Scientist: What is the target, and where does the binder sit?

Colleague: It is a 3-hydroxyacyl-CoA dehydrogenase family protein from Eubacteriales, possibly a single domain. A 63-residue minibinder lays its first and third helices against a target helix, a strand and nearby loops. All structures here, and all gains, losses and ties, are computed rather than measured.

Scientist: The target sequence is: MQKIVVIGGGTMGLDIAQVFAKKSFDVVVRDIKDELIQASRARLVKGLDKLVAKGKMDEAKKADILAHITFTTDLQEAADADLVIEAATENPTIKKGIFTDL

The starting binder is: SRMEYLRFMERVFRAVEQKLDPRNRRKLRRIYRKYVRKMEEAPPEEERDVFIDFLREAIDLER

Here is the predicted structure of the unmutated complex.
């Protein structure tokens, strides 16, 4: 088992991705929009930067973790995965009636 | 929240269980039950650490 796909780049999805990447698995984090993927990557980098600043991780380990994680919207990148983890949070249906402005 | 961690722990458990050798599945179930109990007892500030520890032990069965 070498390739892991995590569907959803939220807080828990990124935690899952990091644990696999630290064990040298190749991880794909997939979400539905490029904006979400960019935000997910930025949050991961920021979290790793905090660990480096605290002396709990060096720059080489940060770079190694990031090198094992691919962020994408392309579900074809999930092909041939050894493990697929659904990490998307179910959103409650927002029943917000937008009445017509008259 | 504790319920979100428990939900994601179950999702990881089911995904890994399907890929494990049958002999390791019993060990994974023991790990899962152990960490469910720890999560139920954890104060809110420890919940993420319990989740991460579960992930590490579960993944180690694949290595």
């Amino acid at each position: 088992m070498q390739k892991i796909v995590v569907i959803g780049g939220g807080t828990m999805g990124l935690d899952i991705a990091q644990v696999f990447a630290k064990k040298s698995f190749d991880v794909v984090v997939r979400d539905i929009k490029d904006e979400l993927i960019q935000a997910s990557r930025a949050r991961l980098v920021k979290g790793l930067d905090k660990l480096v600043a605290k002396g709990k991780m060096d720059e080489a380990k940060k770079a190694d973790i990031l090198a094992h994680i691919t962020f994408t919207t392309d579900l074809q990148e999930a092909a041939d995965a050894d493990l697929v983890i659904e990490a998307a949070t179910e959103n409650p249906t927002i029943k917000k009636g937008i009445f017509t402005d008259l | 929240s504790r319920m979100e961690y428990l939900r994601f722990m179950e999702r990881v458990f089911r995904a890994v269980e399907q890929k494990l050798d049958p002999r390791n599945r019993r060990k994974l179930r023991r790990i899962y039950r152990k960490y469910v109990r720890k999560m139920e007892e954890a104060p809110p500030e420890e919940e993420r650490d319990v989740f991460i520890d579960f992930l590490r032990e579960a993944i180690d069965l694949e290595r």

If we introduce Phe8Met, should we expect the binder to improve?

Colleague: Yes, improvement is expected, and this becomes the working design. In the first helix, phenylalanine rests against target Met12 and Ala87, while methionine only grazes Met12, Ile85 and Glu86. Binder Ile52 and Leu55 gain hydrophobic contacts, so the flexible side chain may let the third helix settle closer.

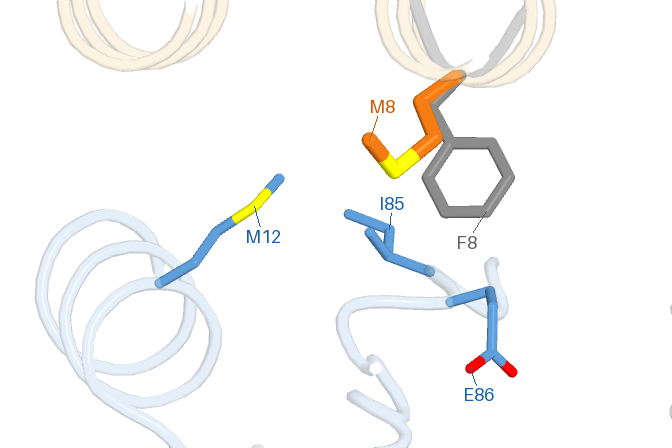
Phe8Met beside target Met12, Ile85 and Glu86, with the old side chain gray, the new one orange and target residues blue. The close-ups each come from a single predicted structure, whose polar contacts are dashed; the description keeps to bonds found in a majority of the models.

Scientist: Would Val16Glu + Arg63Leu make the binder better?

Colleague: Probably not; it looks far worse, with no reliable placement on the target. Binder Val16 skims target Met1, and the terminal Arg63 hydrogen-bonds to target Gln2 and the Met1 backbone. Either the added charge or the loss of those bonds could be responsible.

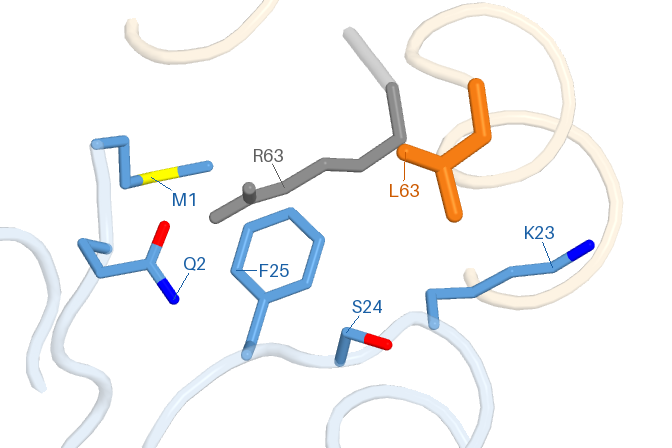
Arg63Leu with target Met1, Gln2 and Phe25.

Scientist: Should Glu4Gln + Leu55Lys go into the affinity-maturation round?

Colleague: No; predicted binding suffers badly, and the pose is uncertain. Binder Glu4 normally pairs with target Lys95, and Leu55, in the third helix, lies against target Ile16 and Phe20. Burying a charge there is the likelier problem, though neither mutation is tested alone.

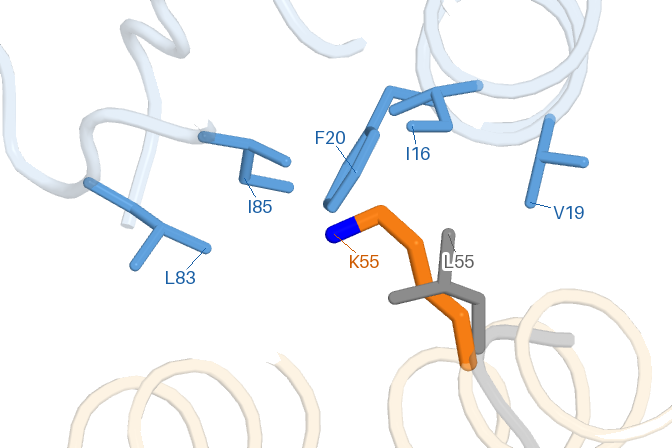
Leu55Lys overlaid on the earlier pose, near target Ile16, Val19 and Phe20.

Scientist: So if I introduce Arg63Gln, does binding go down?

Colleague: Yes, it is predicted to drop sharply. Arginine bonds to target Met1 and Gln2 and leans on Phe25, whereas glutamine turns to Lys23 and bonds to its backbone. That apparently secures the binder's tail less well.

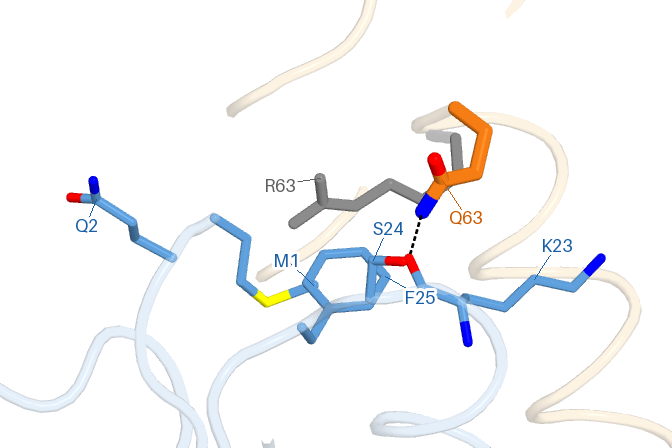
Arg63Gln among target Met1, Gln2, Lys23 and Phe25.

Scientist: Should we expect improvement from Arg56Asp?

Colleague: Yes, a gain is predicted, and it carries forward. Arginine in the third helix touches target Val19, near positively charged Lys22 and Lys23. Aspartate forms salt bridges with both lysines, plausibly replacing repulsion with attraction. The pose also shifts, bringing binder Met8 onto target Ile16 and Ala87.

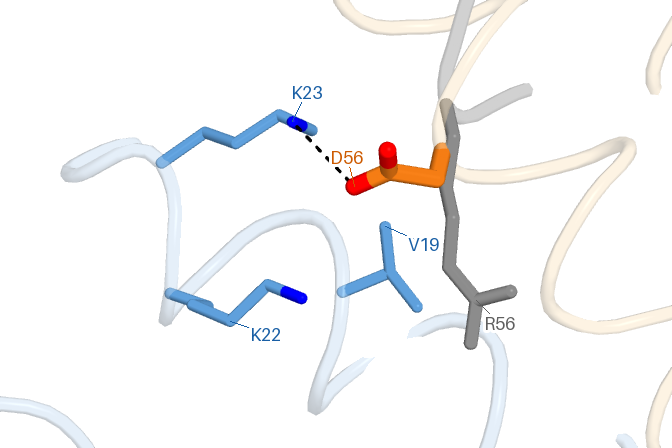
Arg56Asp facing target Val19, Lys22 and Lys23.

Scientist: Would Leu55Phe make a better design?

Colleague: Probably not; it looks much worse. Leucine contacts target Asp15, Ile16 and Val19. The ring leaves Asp15 and reaches Phe20 and Ile85, but binder Val12 loses its hold on target Ile16 and Ile85. The extra bulk may crowd out the first helix.

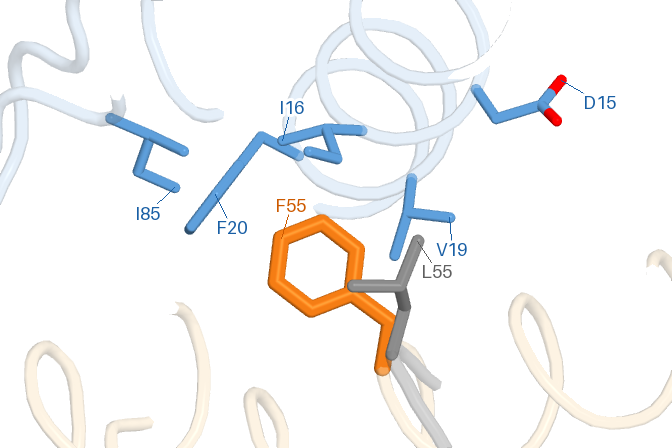
Leu55Phe against target Ile16, Val19, Phe20 and Ile85.

Scientist: Does Asp56Trp + Arg63Ile belong in affinity maturation?

Colleague: It is optional; predicted binding is about the same, so the working design stands. Tryptophan trades the salt bridges for packing against target Val19, Lys22 and Lys23. Isoleucine leaves target Lys23 and Phe25 for Met1. Gains and losses may cancel.

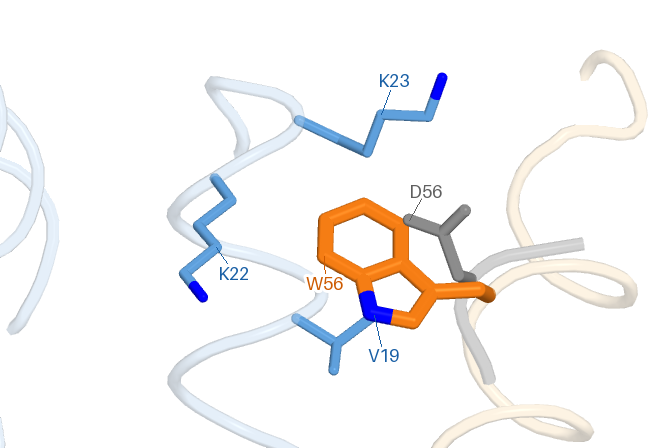
Asp56Trp beside target Val19, Lys22 and Lys23.

Scientist: If I introduce Glu62Leu + Arg63Gln, does binding go down?

Colleague: No, it is predicted to rise, and both join the working design. Binder Glu62 lies on target Met1 and Phe25; leucine lies on Met1 and Phe20, a greasy patch that presumably prefers an uncharged partner. Glutamine keeps the target contacts arginine makes in this pose, the Lys23 backbone and Phe25. That may explain why a previously damaging mutation is now acceptable, but the credit belongs to the pair.

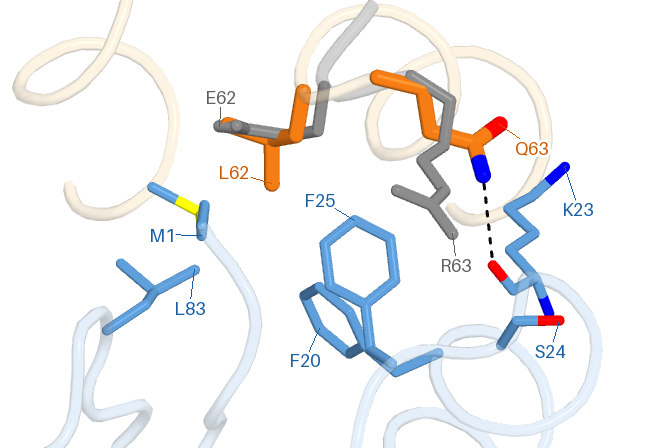
Glu62Leu + Arg63Gln with target Met1, Phe20, Lys23 and Phe25.

Scientist: With Ile52Lys + Asp60Asn, should the binder improve?

Colleague: No, expect no meaningful change. Lysine touches target Asp15 as isoleucine does, and asparagine swaps the salt bridge to target Lys23 for a hydrogen bond. Both third-helix positions keep their partners. Neither mutation is retained.

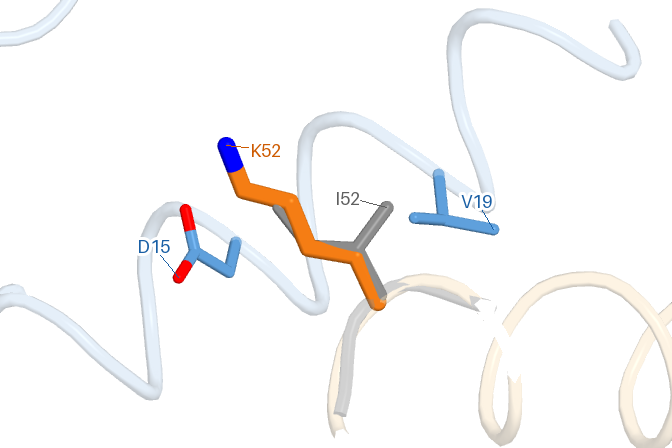
Ile52Lys near target Asp15 and Val19.

Scientist: Would Asp60Glu make the binder better?

Colleague: Probably not; it looks unchanged. Either acid reaches target Lys23 for a salt bridge, and aspartate stays.

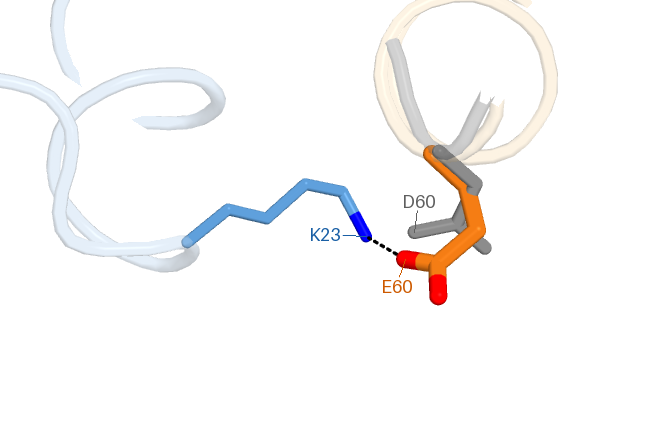
Asp60Glu beside target Lys23.

Scientist: Should Ile52Val go into the maturation round?

Colleague: It is optional; modelled binding seems unaffected. The shorter branch still meets target Asp15, so the extra carbon appears dispensable, though isoleucine remains.

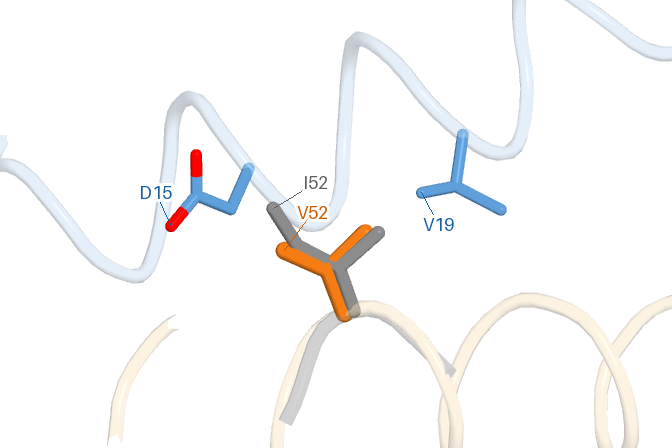
Ile52Val with target Asp15 and Val19.

Scientist: So does Met8Ala bring binding down?

Colleague: No, the prediction holds steady, and methionine stays. Alanine keeps target Met12 but gives up Ile16 and Ala87. New contacts, from binder Glu4 to target Met12 and binder Ala15 to target Leu83, may compensate.

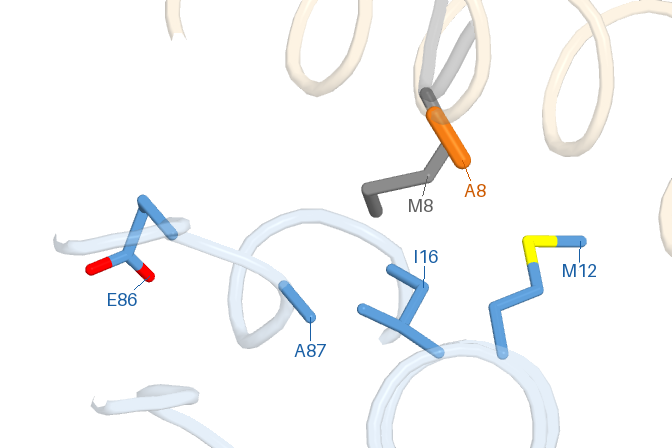
Met8Ala among target Met12, Ile16 and Ala87.

Scientist: If we introduce Arg11Asn, should we expect a gain?

Colleague: No, expect much the same, so it is left out. From the first helix, arginine hydrogen-bonds to the target backbone at Glu86 and Ala88. Asparagine keeps the Glu86 bond, which may suffice.

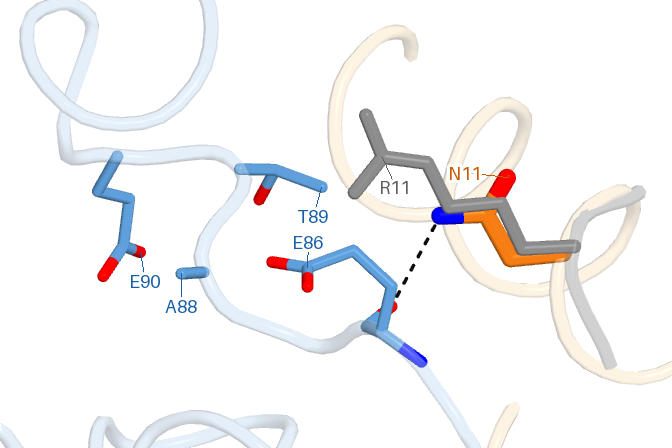
Arg11Asn near target Glu86 and Ala88.

Scientist: Would Asp56Gln be better?

Colleague: Probably not; it looks level, and aspartate remains. Glutamine loses both salt bridges and rests on target Val19. Since tryptophan is also tolerated in its paired design, the earlier gain probably owes more to removing arginine than to forming bridges.

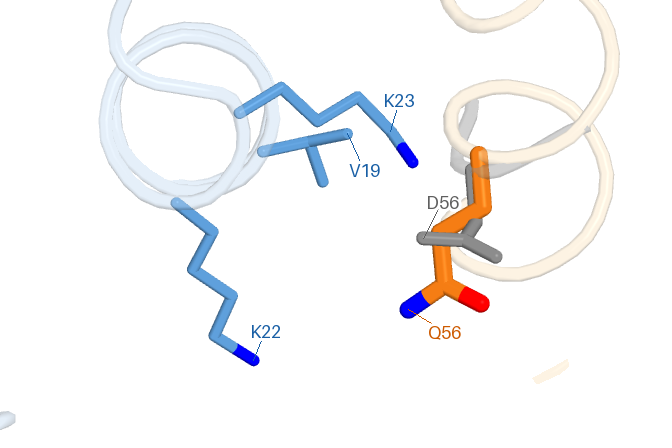
Asp56Gln facing target Val19, Lys22 and Lys23.

Scientist: Is Met8Ile one for affinity maturation?

Colleague: It is optional, with computed binding unaffected, and is not carried forward. Isoleucine keeps target Met12 and Ala87 and exchanges Ile16 for Thr89. Several nonaromatic, hydrophobic shapes seem to fit here.

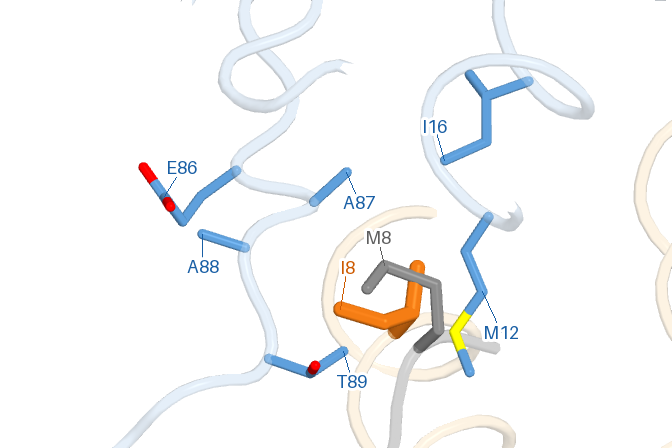
Met8Ile with target Met12, Ile16, Ala87 and Thr89.

Scientist: If I introduce Arg11Lys + Leu62Tyr, does binding fall?

Colleague: Yes, it is predicted to fall, so the pair is dropped. Lysine loses the backbone bonds to target Glu86 and Ala88. Tyrosine leaves target Met1 and Phe20 for Gln2, Ile4, Phe25 and Leu83, while binder Gln63 loses its bond to target Lys23. Either mutation could be at fault.

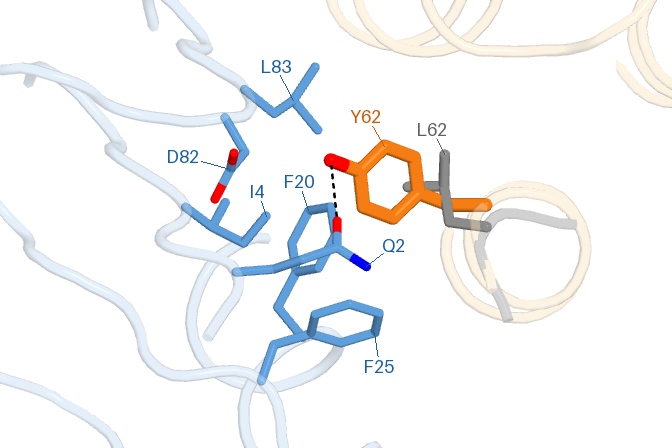
Leu62Tyr among target Gln2, Ile4, Phe25 and Leu83.

Scientist: Should we expect Lys19Asn to improve things?

Colleague: No, expect no real change; lysine stays. Asparagine in the first helix keeps target Met1 but loses Leu83 and the backbone bond to Asp82. Binder Ala15 picks up target Leu83, perhaps offsetting that.

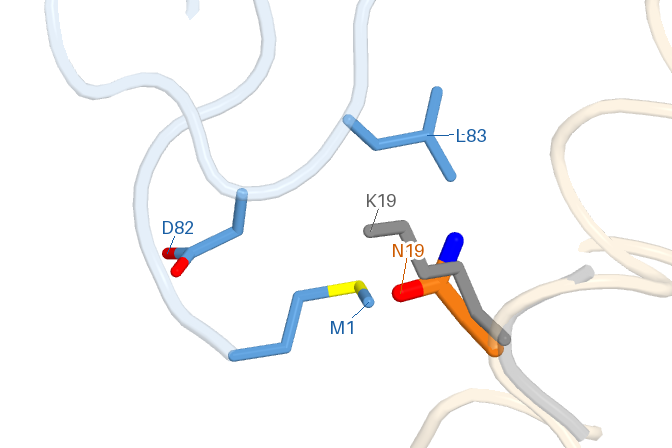
Lys19Asn near target Met1, Asp82 and Leu83.

Scientist: Would Val16Ile make the binder better?

Colleague: Probably not; it looks the same. Both side chains only brush target Leu83, so there seems little to gain.

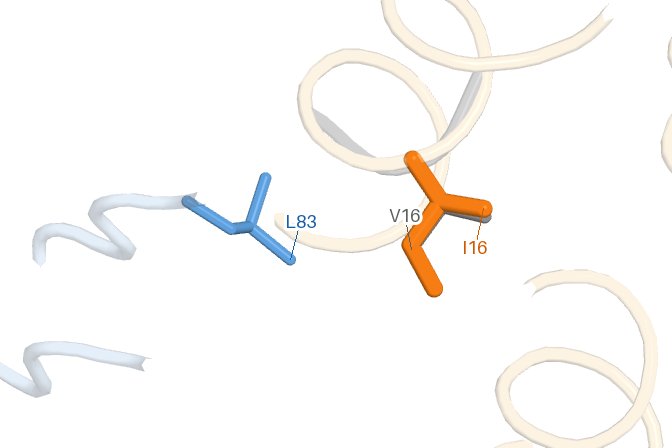
Val16Ile beside target Leu83.

Scientist: Which design comes out best?

Colleague: The one carrying Phe8Met + Arg56Asp + Glu62Leu + Arg63Gln. It is predicted to be far better than the start, with a confidently modelled interface.

Its sequence is: SRMEYLRMMERVFRAVEQKLDPRNRRKLRRIYRKYVRKMEEAPPEEERDVFIDFLDEAIDLLQ

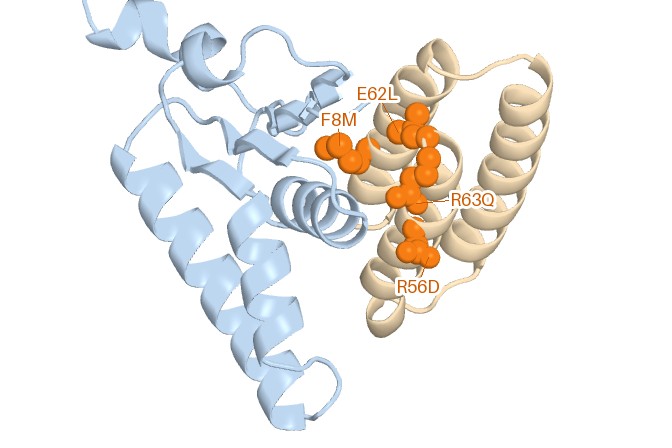
The final complex, with the target pale blue, the binder pale orange and side chains that differ from the start as orange spheres.

Scientist: What does this target want from a binder?

Colleague: The predictions favor a hydrophobic center, with binder Met8, Val12, Phe51, Leu55 and Ile59 covering target Met12, Ile16, Val19, Phe20 and Ile85. Of those binder positions, only 8 and 55 are varied. Position 8 prefers methionine, isoleucine or alanine to phenylalanine, while 55 favors leucine over phenylalanine and probably over a charge.

Around that center, they favor an acidic or neutral residue over arginine at binder position 56, and a polar partner for target Lys23 at 60. Leucine at 62 together with glutamine at 63 suits the tail, and arginine or asparagine at 11 reaches the target backbone. Positions 19 and 52 look forgiving. Avoid combining lysine at 11 with tyrosine at 62, and treat 63 cautiously, because its preference appears to depend on the pose and its neighbors.